Side-chain swaps in a minibinder against a Lewinellaceae protein

The target is an extracellular endo-alpha-(1->5)-L-arabinanase C-terminal domain-containing protein from Lewinellaceae, or possibly one domain of it.

Target sequence: MKIAKNLMIALLISAAFAACKKDDGPGVKSIEGVWVGKWGDGSDEPSYYYKLQVKKGGELVRWDEDGDVIATGTWSLDGINFEGSYTMNNGYSFSVKALFSDIAGELTGTWGEGDSYANGGTFDLKKQ

Starting minibinder: MSKALREALEIILSKYLNGGGSAADLKSVLRHLIMADITVEEFIAFGKEEEAAGNFEKKYLKQ

A model of the two together, with the target as the first chain:
Amino acid sequence: MKIAKNLMIALLISAAFAACKKDDGPGVKSIEGVWVGKWGDGSDEPSYYYKLQVKKGGELVRWDEDGDVIATGTWSLDGINFEGSYTMNNGYSFSVKALFSDIAGELTGTWGEGDSYANGGTFDLKKQ
Amino acid sequence: MSKALREALEIILSKYLNGGGSAADLKSVLRHLIMADITVEEFIAFGKEEEAAGNFEKKYLKQ
């Protein structure tokens, strides 16, 4: 009787499952890797060293310049909208939101304390 | 000390020395230390070394 009804339910489940899944298209592969640049305070030009590793499976790692891990967390990508959060080894957390430019190899965005993306400042990263 | 750590310490020390000393100024300094993965002890020690070297007026305070 209602093949369209069963197909619609399958499409809704597939869409919900796809919405909950990590994006694994070409853009996801292009964003995975090591990103280096600078973060800054408020509207100031970014001036502090910043290194993030975007790993397959949604893991985000922050490194210092000496090659030590100083934070771990998670990331997601929705189109060009990158979001991430991580916790420093001392327990403080930060969140980031950025625009991903695959052509330019850039993540450009804002950071904040805890769950905020906006109360800290800006950052710019280039893919290595 | 790495170049990045020294640069961060220099920026934060400049902000601290040129700030107004308000609670908001101090909260900003603390936020930057945490985001930069710098302890208060490291920052104080760096500041004492820079002061002993006579660098506050020469290097950090705005003219």
């Amino acid at each position: 009787m209602k093949i369209a009804k069963n197909l619609m339910i399958a499409l809704l489940i597939s869409a919900a499952f796809a919405a909950c899944k990590k994006d694994d298209g070409p853009g996801v592969k292009s964003i995975e890797g090591v990103w280096v640049g600078k973060w800054g305070d408020g509207s100031d030009e970014p001036s502090y060293y910043y290194k993030l590793q975007v790993k397959k499976g949604g893991e985000l790692v922050r490194w210092d310049e000496d090659g030590d891990v100083i934070a771990t967390g998670t990331w997601s990508l929705d189109g060009i909208n990158f979001e991430g959060s991580y916790t420093m080894n001392n327990g403080y957390s930060f969140s980031v939101k950025a625009l991903f430019s695959d052509i330019a190899g850039e993540l450009t965005g804002t950071w904040g304390e805890g769950d905020s993306y906006a109360n800290g400042g800006t950052f710019d990263l280039k893919k290595q | 000390m790495s170049k990045a750590l020294r640069e961060a310490l220099e920026i934060i020390l400049s902000k601290y020395l040129n700030g107004g000393g308000s609670a908001a100024d101090l909260k900003s300094v603390l936020r930057h230390l945490i985001m930069a993965d710098i302890t208060v002890e490291e920052f104080i020690a760096f500041g004492k070394e820079e002061e002993a070297a006579g660098n506050f007026e020469k290097k950090y305070l705005k003219q």

Binding has not been measured, and every structure and outcome here is a computed prediction.

Round 1 makes two swaps in helix 2 of the starting design, Lys27Arg and His32Leu. Lys27 has no lasting target contact, while His32 rests against the target's Trp39, Asp41 and Tyr48 and hydrogen bonds to Asp41. The pair is predicted to bind much more weakly than the parent, meaning the best design so far. No reliable pose emerges, perhaps because leucine cannot hydrogen bond to Asp41.

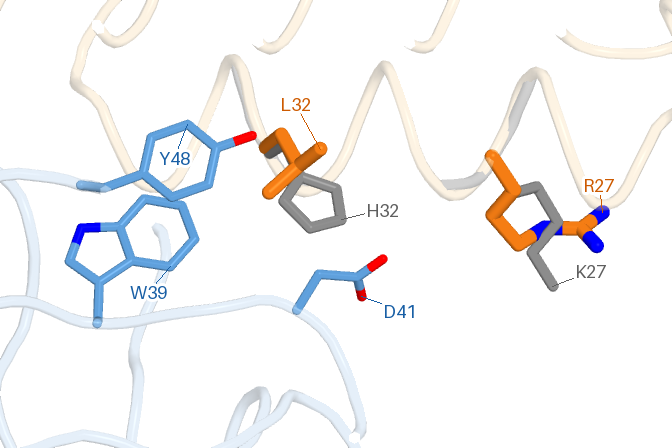
His32Leu and Lys27Arg on the parent's pose, with old side chains gray, new ones orange, and target Trp39, Asp41 and Tyr48 blue. Here and below, any dashes link polar atoms that lie close in one sampled model; the description keeps to bonds found in a majority of the models.

Round 2 combines Ile11Ser and Arg31Ala. Ile11, in helix 1, lies against target Ser47 and Tyr48. Arg31, in helix 2, forms salt bridges with target Asp41 and Glu113, leans on Trp111 and hydrogen bonds to the Asn119 backbone. The result is far inferior by the score. Ser11 keeps only Tyr48, Ala31 keeps only Glu113, and binder Asp37 comes near the like charge of target Asp64. The lost salt bridges probably contribute.

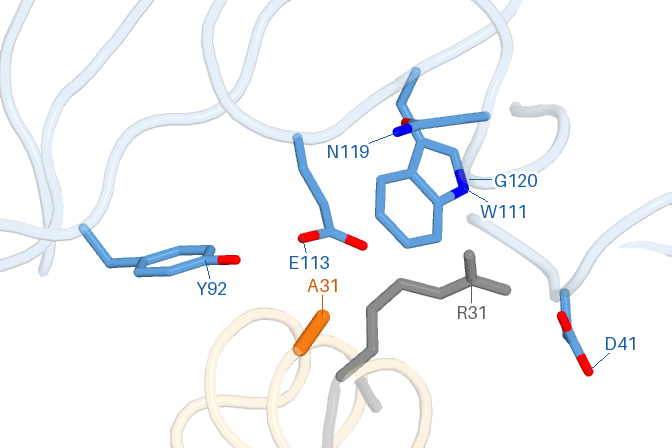
Arg31Ala with target Asp41, Trp111, Glu113 and Asn119.

Round 3 tests His32Leu alone, replacing the ring beside target Trp39, Asp41 and Tyr48. It is expected to hurt badly. This swap suffices to leave the pose uncertain, plausibly by pressing a nonpolar group against the Asp41 carboxylate.

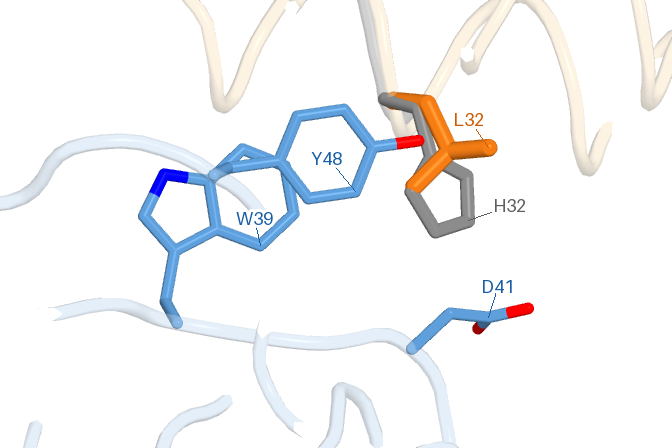
His32Leu on the parent's pose, with target Trp39, Asp41 and Tyr48.

Round 4 pairs Ile11Ser with Ile12Leu in helix 1. Both isoleucines cover target Tyr48, and Ile11 also reaches Ser47. Predicted binding is much weaker. Both new residues still meet Tyr48, and Ser11 hydrogen bonds to it, but Ser11 misses Ser47 and binder Ala4 leaves target Tyr49. The new bond apparently cannot replace the lost packing.

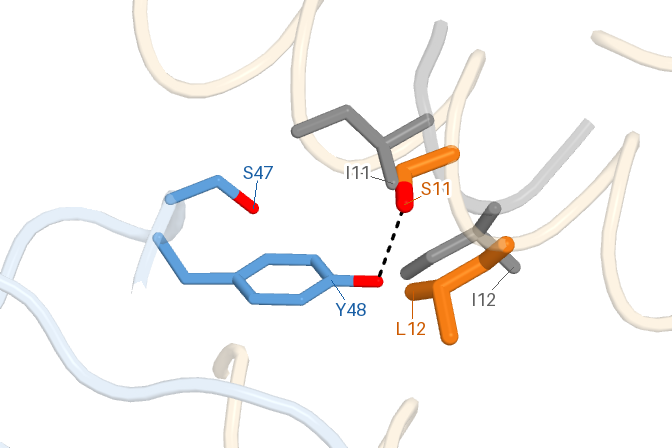
Ile11Ser and Ile12Leu with target Ser47 and Tyr48.

Round 5 brings Ser2Asp and Ile34Leu. Ser2, in the opening loop, grazes target Glu65 and Asp66, and Ile34, in helix 2, sits on target Tyr92 and Phe94. By the score, the variant is greatly inferior. Its placement is unresolved, and either charge repulsion or leucine's different branching could be responsible.

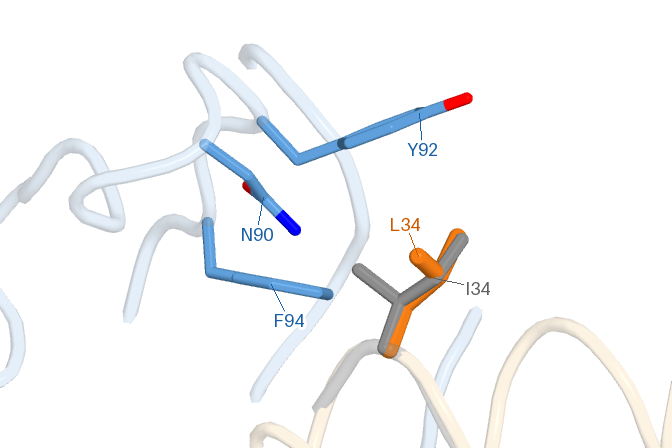
Ile34Leu on the parent's pose, with target Asn90, Tyr92 and Phe94.

Round 6 makes Asp25Ser, at a helix 2 position with no persistent target partner. The swap is expected to hurt severely. The model cannot place the binder with confidence, and the contacts do not explain why.

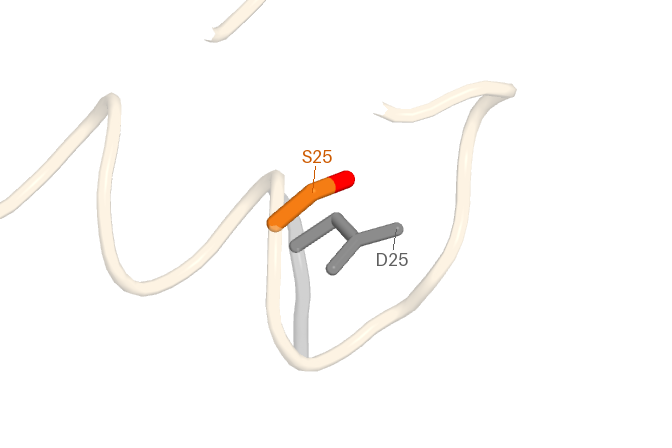
Asp25Ser on the parent's pose, with no target residue near enough to draw.

Round 7 tries Arg31Tyr and Ile34Met, changing the partner of target Asp41 and Glu113 and the residue over Tyr92 and Phe94. This design is predicted to bind far more weakly. It has no dependable pose, but a neutral tyrosine cannot form arginine's salt bridges, which is a likely cost.

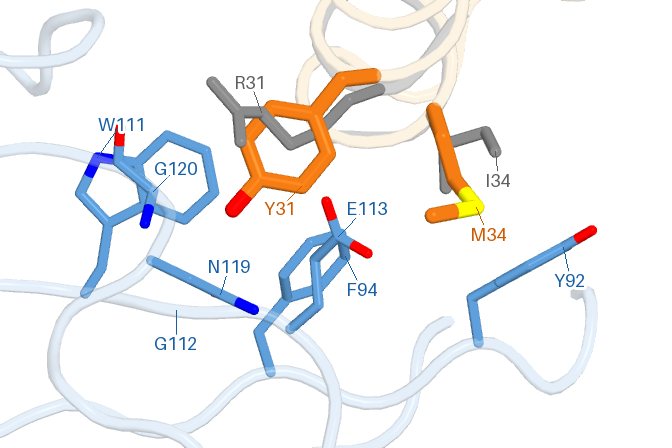
Arg31Tyr and Ile34Met on the parent's pose, with target Tyr92, Phe94, Trp111 and Glu113.

Round 8 joins Ile11Val, beside target Ser47 and Tyr48, with Met35Tyr in helix 2. Met35 nestles among target Trp39, Tyr50, Arg62, Phe94 and Trp111, and its backbone hydrogen bonds to Arg62. The pair is far inferior by the score. The complex is left uncertain, possibly because a rigid ring fits poorly where flexible methionine lay.

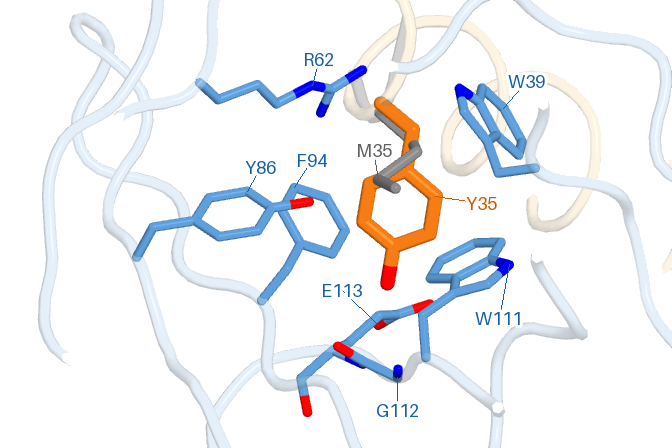
Met35Tyr on the parent's pose, with target Trp39, Arg62, Phe94 and Trp111.

Round 9 makes Ile34Leu and Met35Phe, at the neighbors covering target Tyr92 and Phe94 and filling the aromatic pocket. Much weaker binding is predicted. No clear pose results, suggesting that shape matters here as well as hydrophobicity, though neither swap is isolated.

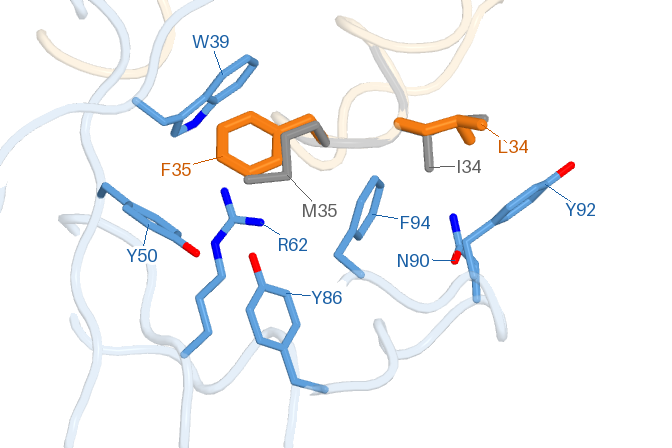
Met35Phe and Ile34Leu on the parent's pose, with target Trp39, Tyr50, Tyr92 and Phe94.

Round 10 combines Ile34Tyr, over target Tyr92 and Phe94, with Ala36Val, where helix 2 brushes target Trp39 and Arg62. Together they are expected to hurt greatly. The binder finds no trustworthy placement, and added bulk at either site may be the cause.

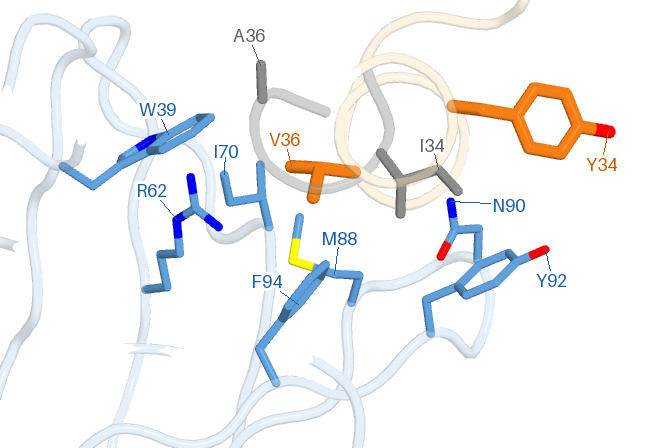
Ile34Tyr and Ala36Val on the parent's pose, with target Trp39, Arg62, Tyr92 and Phe94.

Round 11 tests Ser2Thr and Ala4Ser. Ser2 skims target Glu65 and Asp66, while Ala4, in helix 1, tucks against target Tyr49 and Glu65 with a backbone hydrogen bond to the latter. The variant is inferior by the score. Thr2 remains peripheral, Ser4 hydrogen bonds to Glu65 but gives up alanine's packing, and binder Ile11 loses target Ser47. A small nonpolar group seems to suit position 4.

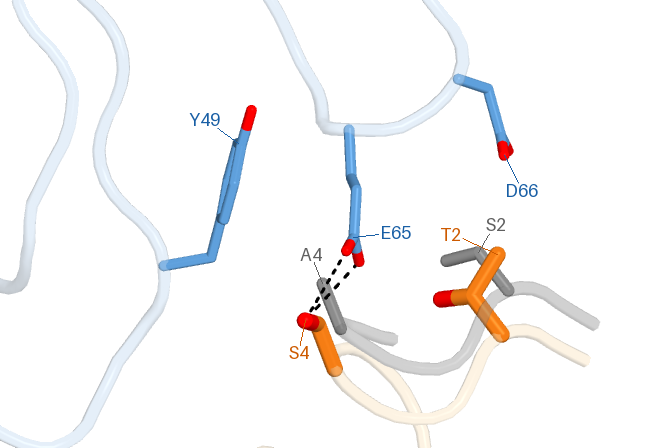
Ala4Ser and Ser2Thr with target Tyr49, Glu65 and Asp66.

Round 12 makes Ile11Leu and Lys15Ile in helix 1. Ile11 contacts target Ser47 and Tyr48, and Lys15 forms salt bridges with target Asp41 and Asp44. The prediction is for far weaker binding. The pose is unreliable, and removing a positive charge beside these acids may be part of the reason.

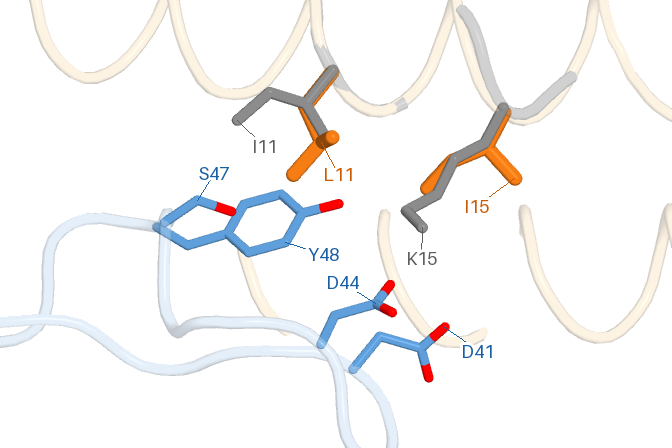
Lys15Ile and Ile11Leu on the parent's pose, with target Asp41, Asp44, Ser47 and Tyr48.

Round 13 introduces Ser2Tyr, at the fringe of target Glu65 and Asp66, and Lys15Tyr, at the lysine paired with Asp41 and Asp44. These swaps are expected to hurt heavily. No convincing complex forms, which could reflect the lost charge or the bulk of either ring.

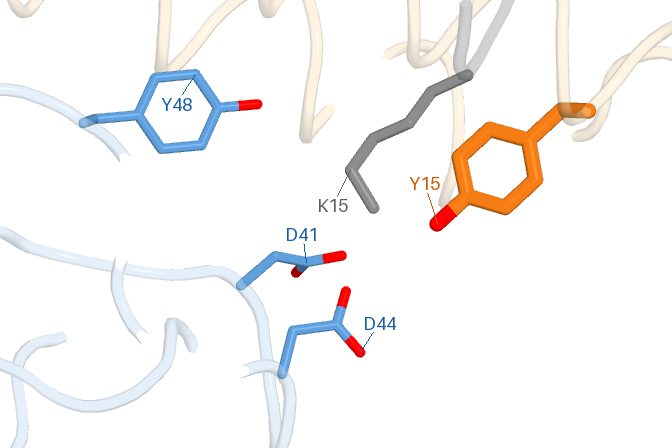
Lys15Tyr on the parent's pose, with target Asp41, Asp44 and Tyr48.

Round 14 pairs His32Ser with Glu57Lys. His32 touches target Trp39, Asp41 and Tyr48, whereas Glu57 lies in a loop without lasting target contact. The design is predicted to bind more tightly and becomes the parent, carrying both swaps. Ser32 only grazes histidine's former partners, and Lys57 gains none. However, binder Ser28 now hydrogen bonds to target Asp41, and binder Arg31 reaches target Gly120. A small polar residue may let helix 2 settle, though the charge reversal could also help against this acidic target.

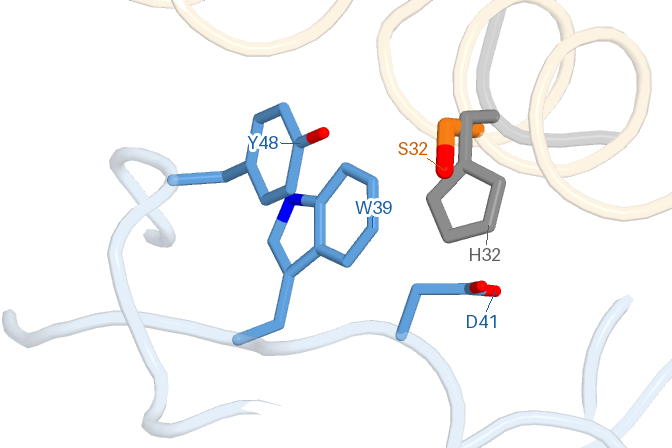
His32Ser with target Trp39, Asp41 and Tyr48.

Round 15 makes Ser32Leu, at the serine lightly touching target Trp39, Asp41 and Tyr48. It is far inferior to the new parent by the score. As in round 3, the pose becomes uncertain, supporting the idea that a bulky nonpolar group does not belong beside Asp41.

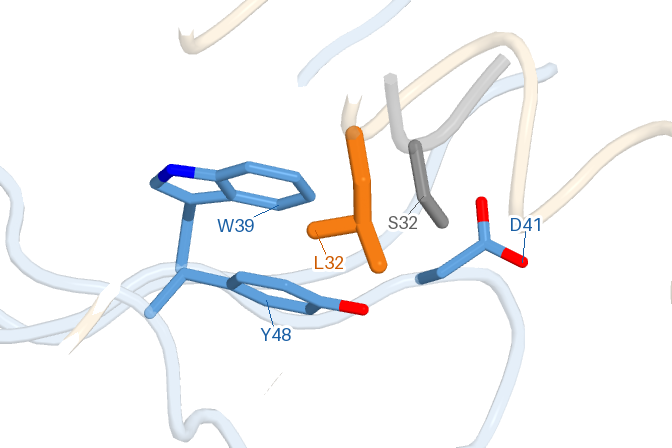
Ser32Leu on the parent's pose, with target Trp39, Asp41 and Tyr48.

Round 16 tests Ala8Asp in helix 1, where alanine rests on target Tyr48. The swap is expected to help, and it joins the parent. Asp8 keeps that contact and hydrogen bonds to the backbone of target Tyr49, while binder Lys3 and Ile34 gain backbone hydrogen bonds to target Glu65 and Asn90, respectively. The carboxylate probably anchors the helix by accepting a bond from a backbone amide.

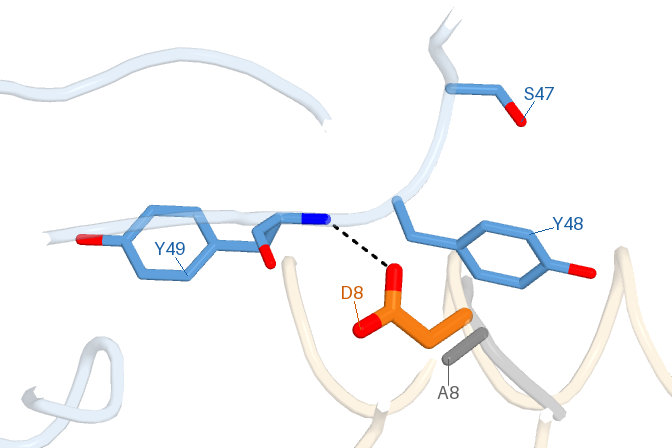
Ala8Asp with target Ser47, Tyr48 and Tyr49.

Round 17 combines Ala4Tyr and Asp8Phe. Ala4 fits against target Tyr49 and Glu65, and Asp8 engages Tyr48 and the Tyr49 backbone. Binding is predicted to be much weaker. Tyr4 meets target Tyr48 and Glu65, and Phe8 meets Trp39 and Tyr48, but the bond to Tyr49 disappears. Binder Ile11 also loses Ser47 and Ile12 loses Tyr48, so the rings may be displacing helix 1.

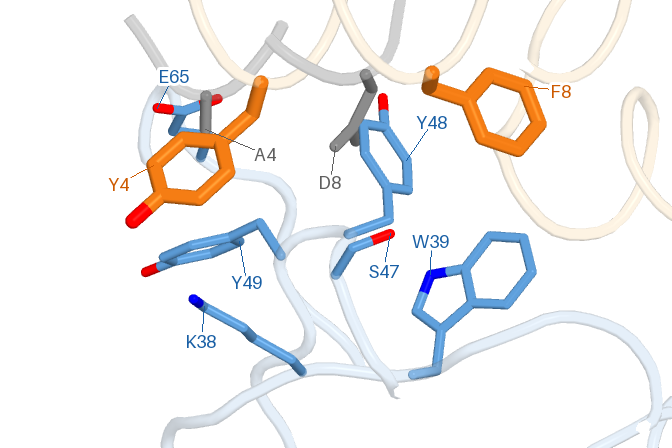
Ala4Tyr and Asp8Phe with target Trp39, Tyr48, Tyr49 and Glu65.

Round 18 makes Arg31Gln and Ile34Gln. Arg31 bridges target Asp41 and Glu113 and contacts Trp111, Asn119 and Gly120, while Ile34 engages Asn90, Tyr92 and Phe94. The pair is expected to hurt sharply. Gln31 retains Trp111 and Asn119 without the salt bridges, Gln34 hydrogen bonds to Tyr92 but leaves Phe94 and Asn90, and binder Ser28 releases Asp41. Neutral amides seem poor substitutes for charge and nonpolar packing.

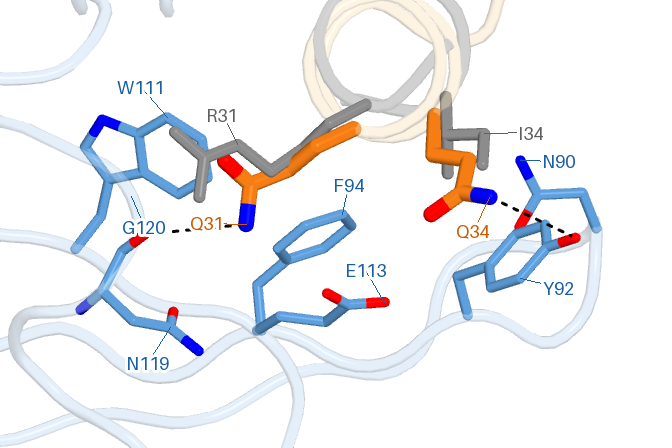
Arg31Gln and Ile34Gln with target Tyr92, Phe94, Trp111 and Glu113.

The best design overall comes from round 16. It carries Ala8Asp, His32Ser and Glu57Lys, is far superior to the start by the score, and has a confidently predicted interface.

Final sequence: MSKALREDLEIILSKYLNGGGSAADLKSVLRSLIMADITVEEFIAFGKEEEAAGNFKKKYLKQ

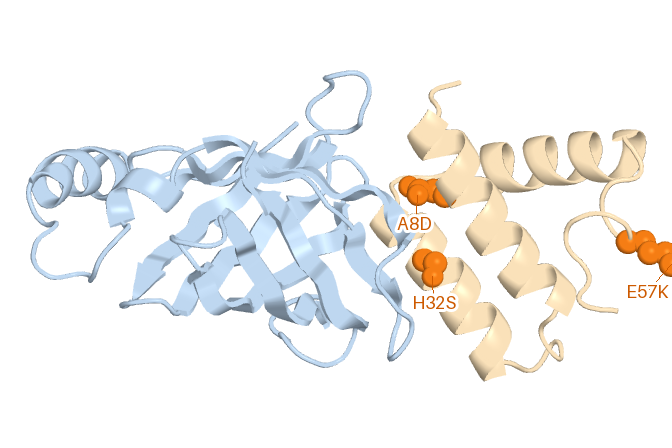
The final complex, with the target pale blue, the binder pale orange and side chains changed from the start as orange spheres.

The predictions favor a binder whose helix 2 puts flexible Met35 in the target's aromatic pocket, branched Ile34 over Tyr92 and Phe94, and positive Arg31 between Asp41 and Glu113. Small polar serines at binder positions 28 and 32 suit the area around target Asp41. On helix 1, they favor compact Ala4 against target Tyr49, Asp8 bonding to that residue's backbone, isoleucines at 11 and 12 over Tyr48, and Lys15 pairing with Asp41.

The clearest swaps to avoid are leucine at binder position 32 and, for unexplained reasons, serine at 25. The predictions also disfavor removing the positive charge at 15 or 31, putting polar residues at 11 or 34, and adding aromatic rings at 4, 8, 34 or 35, although these lessons rest on paired swaps whose separate effects are unknown.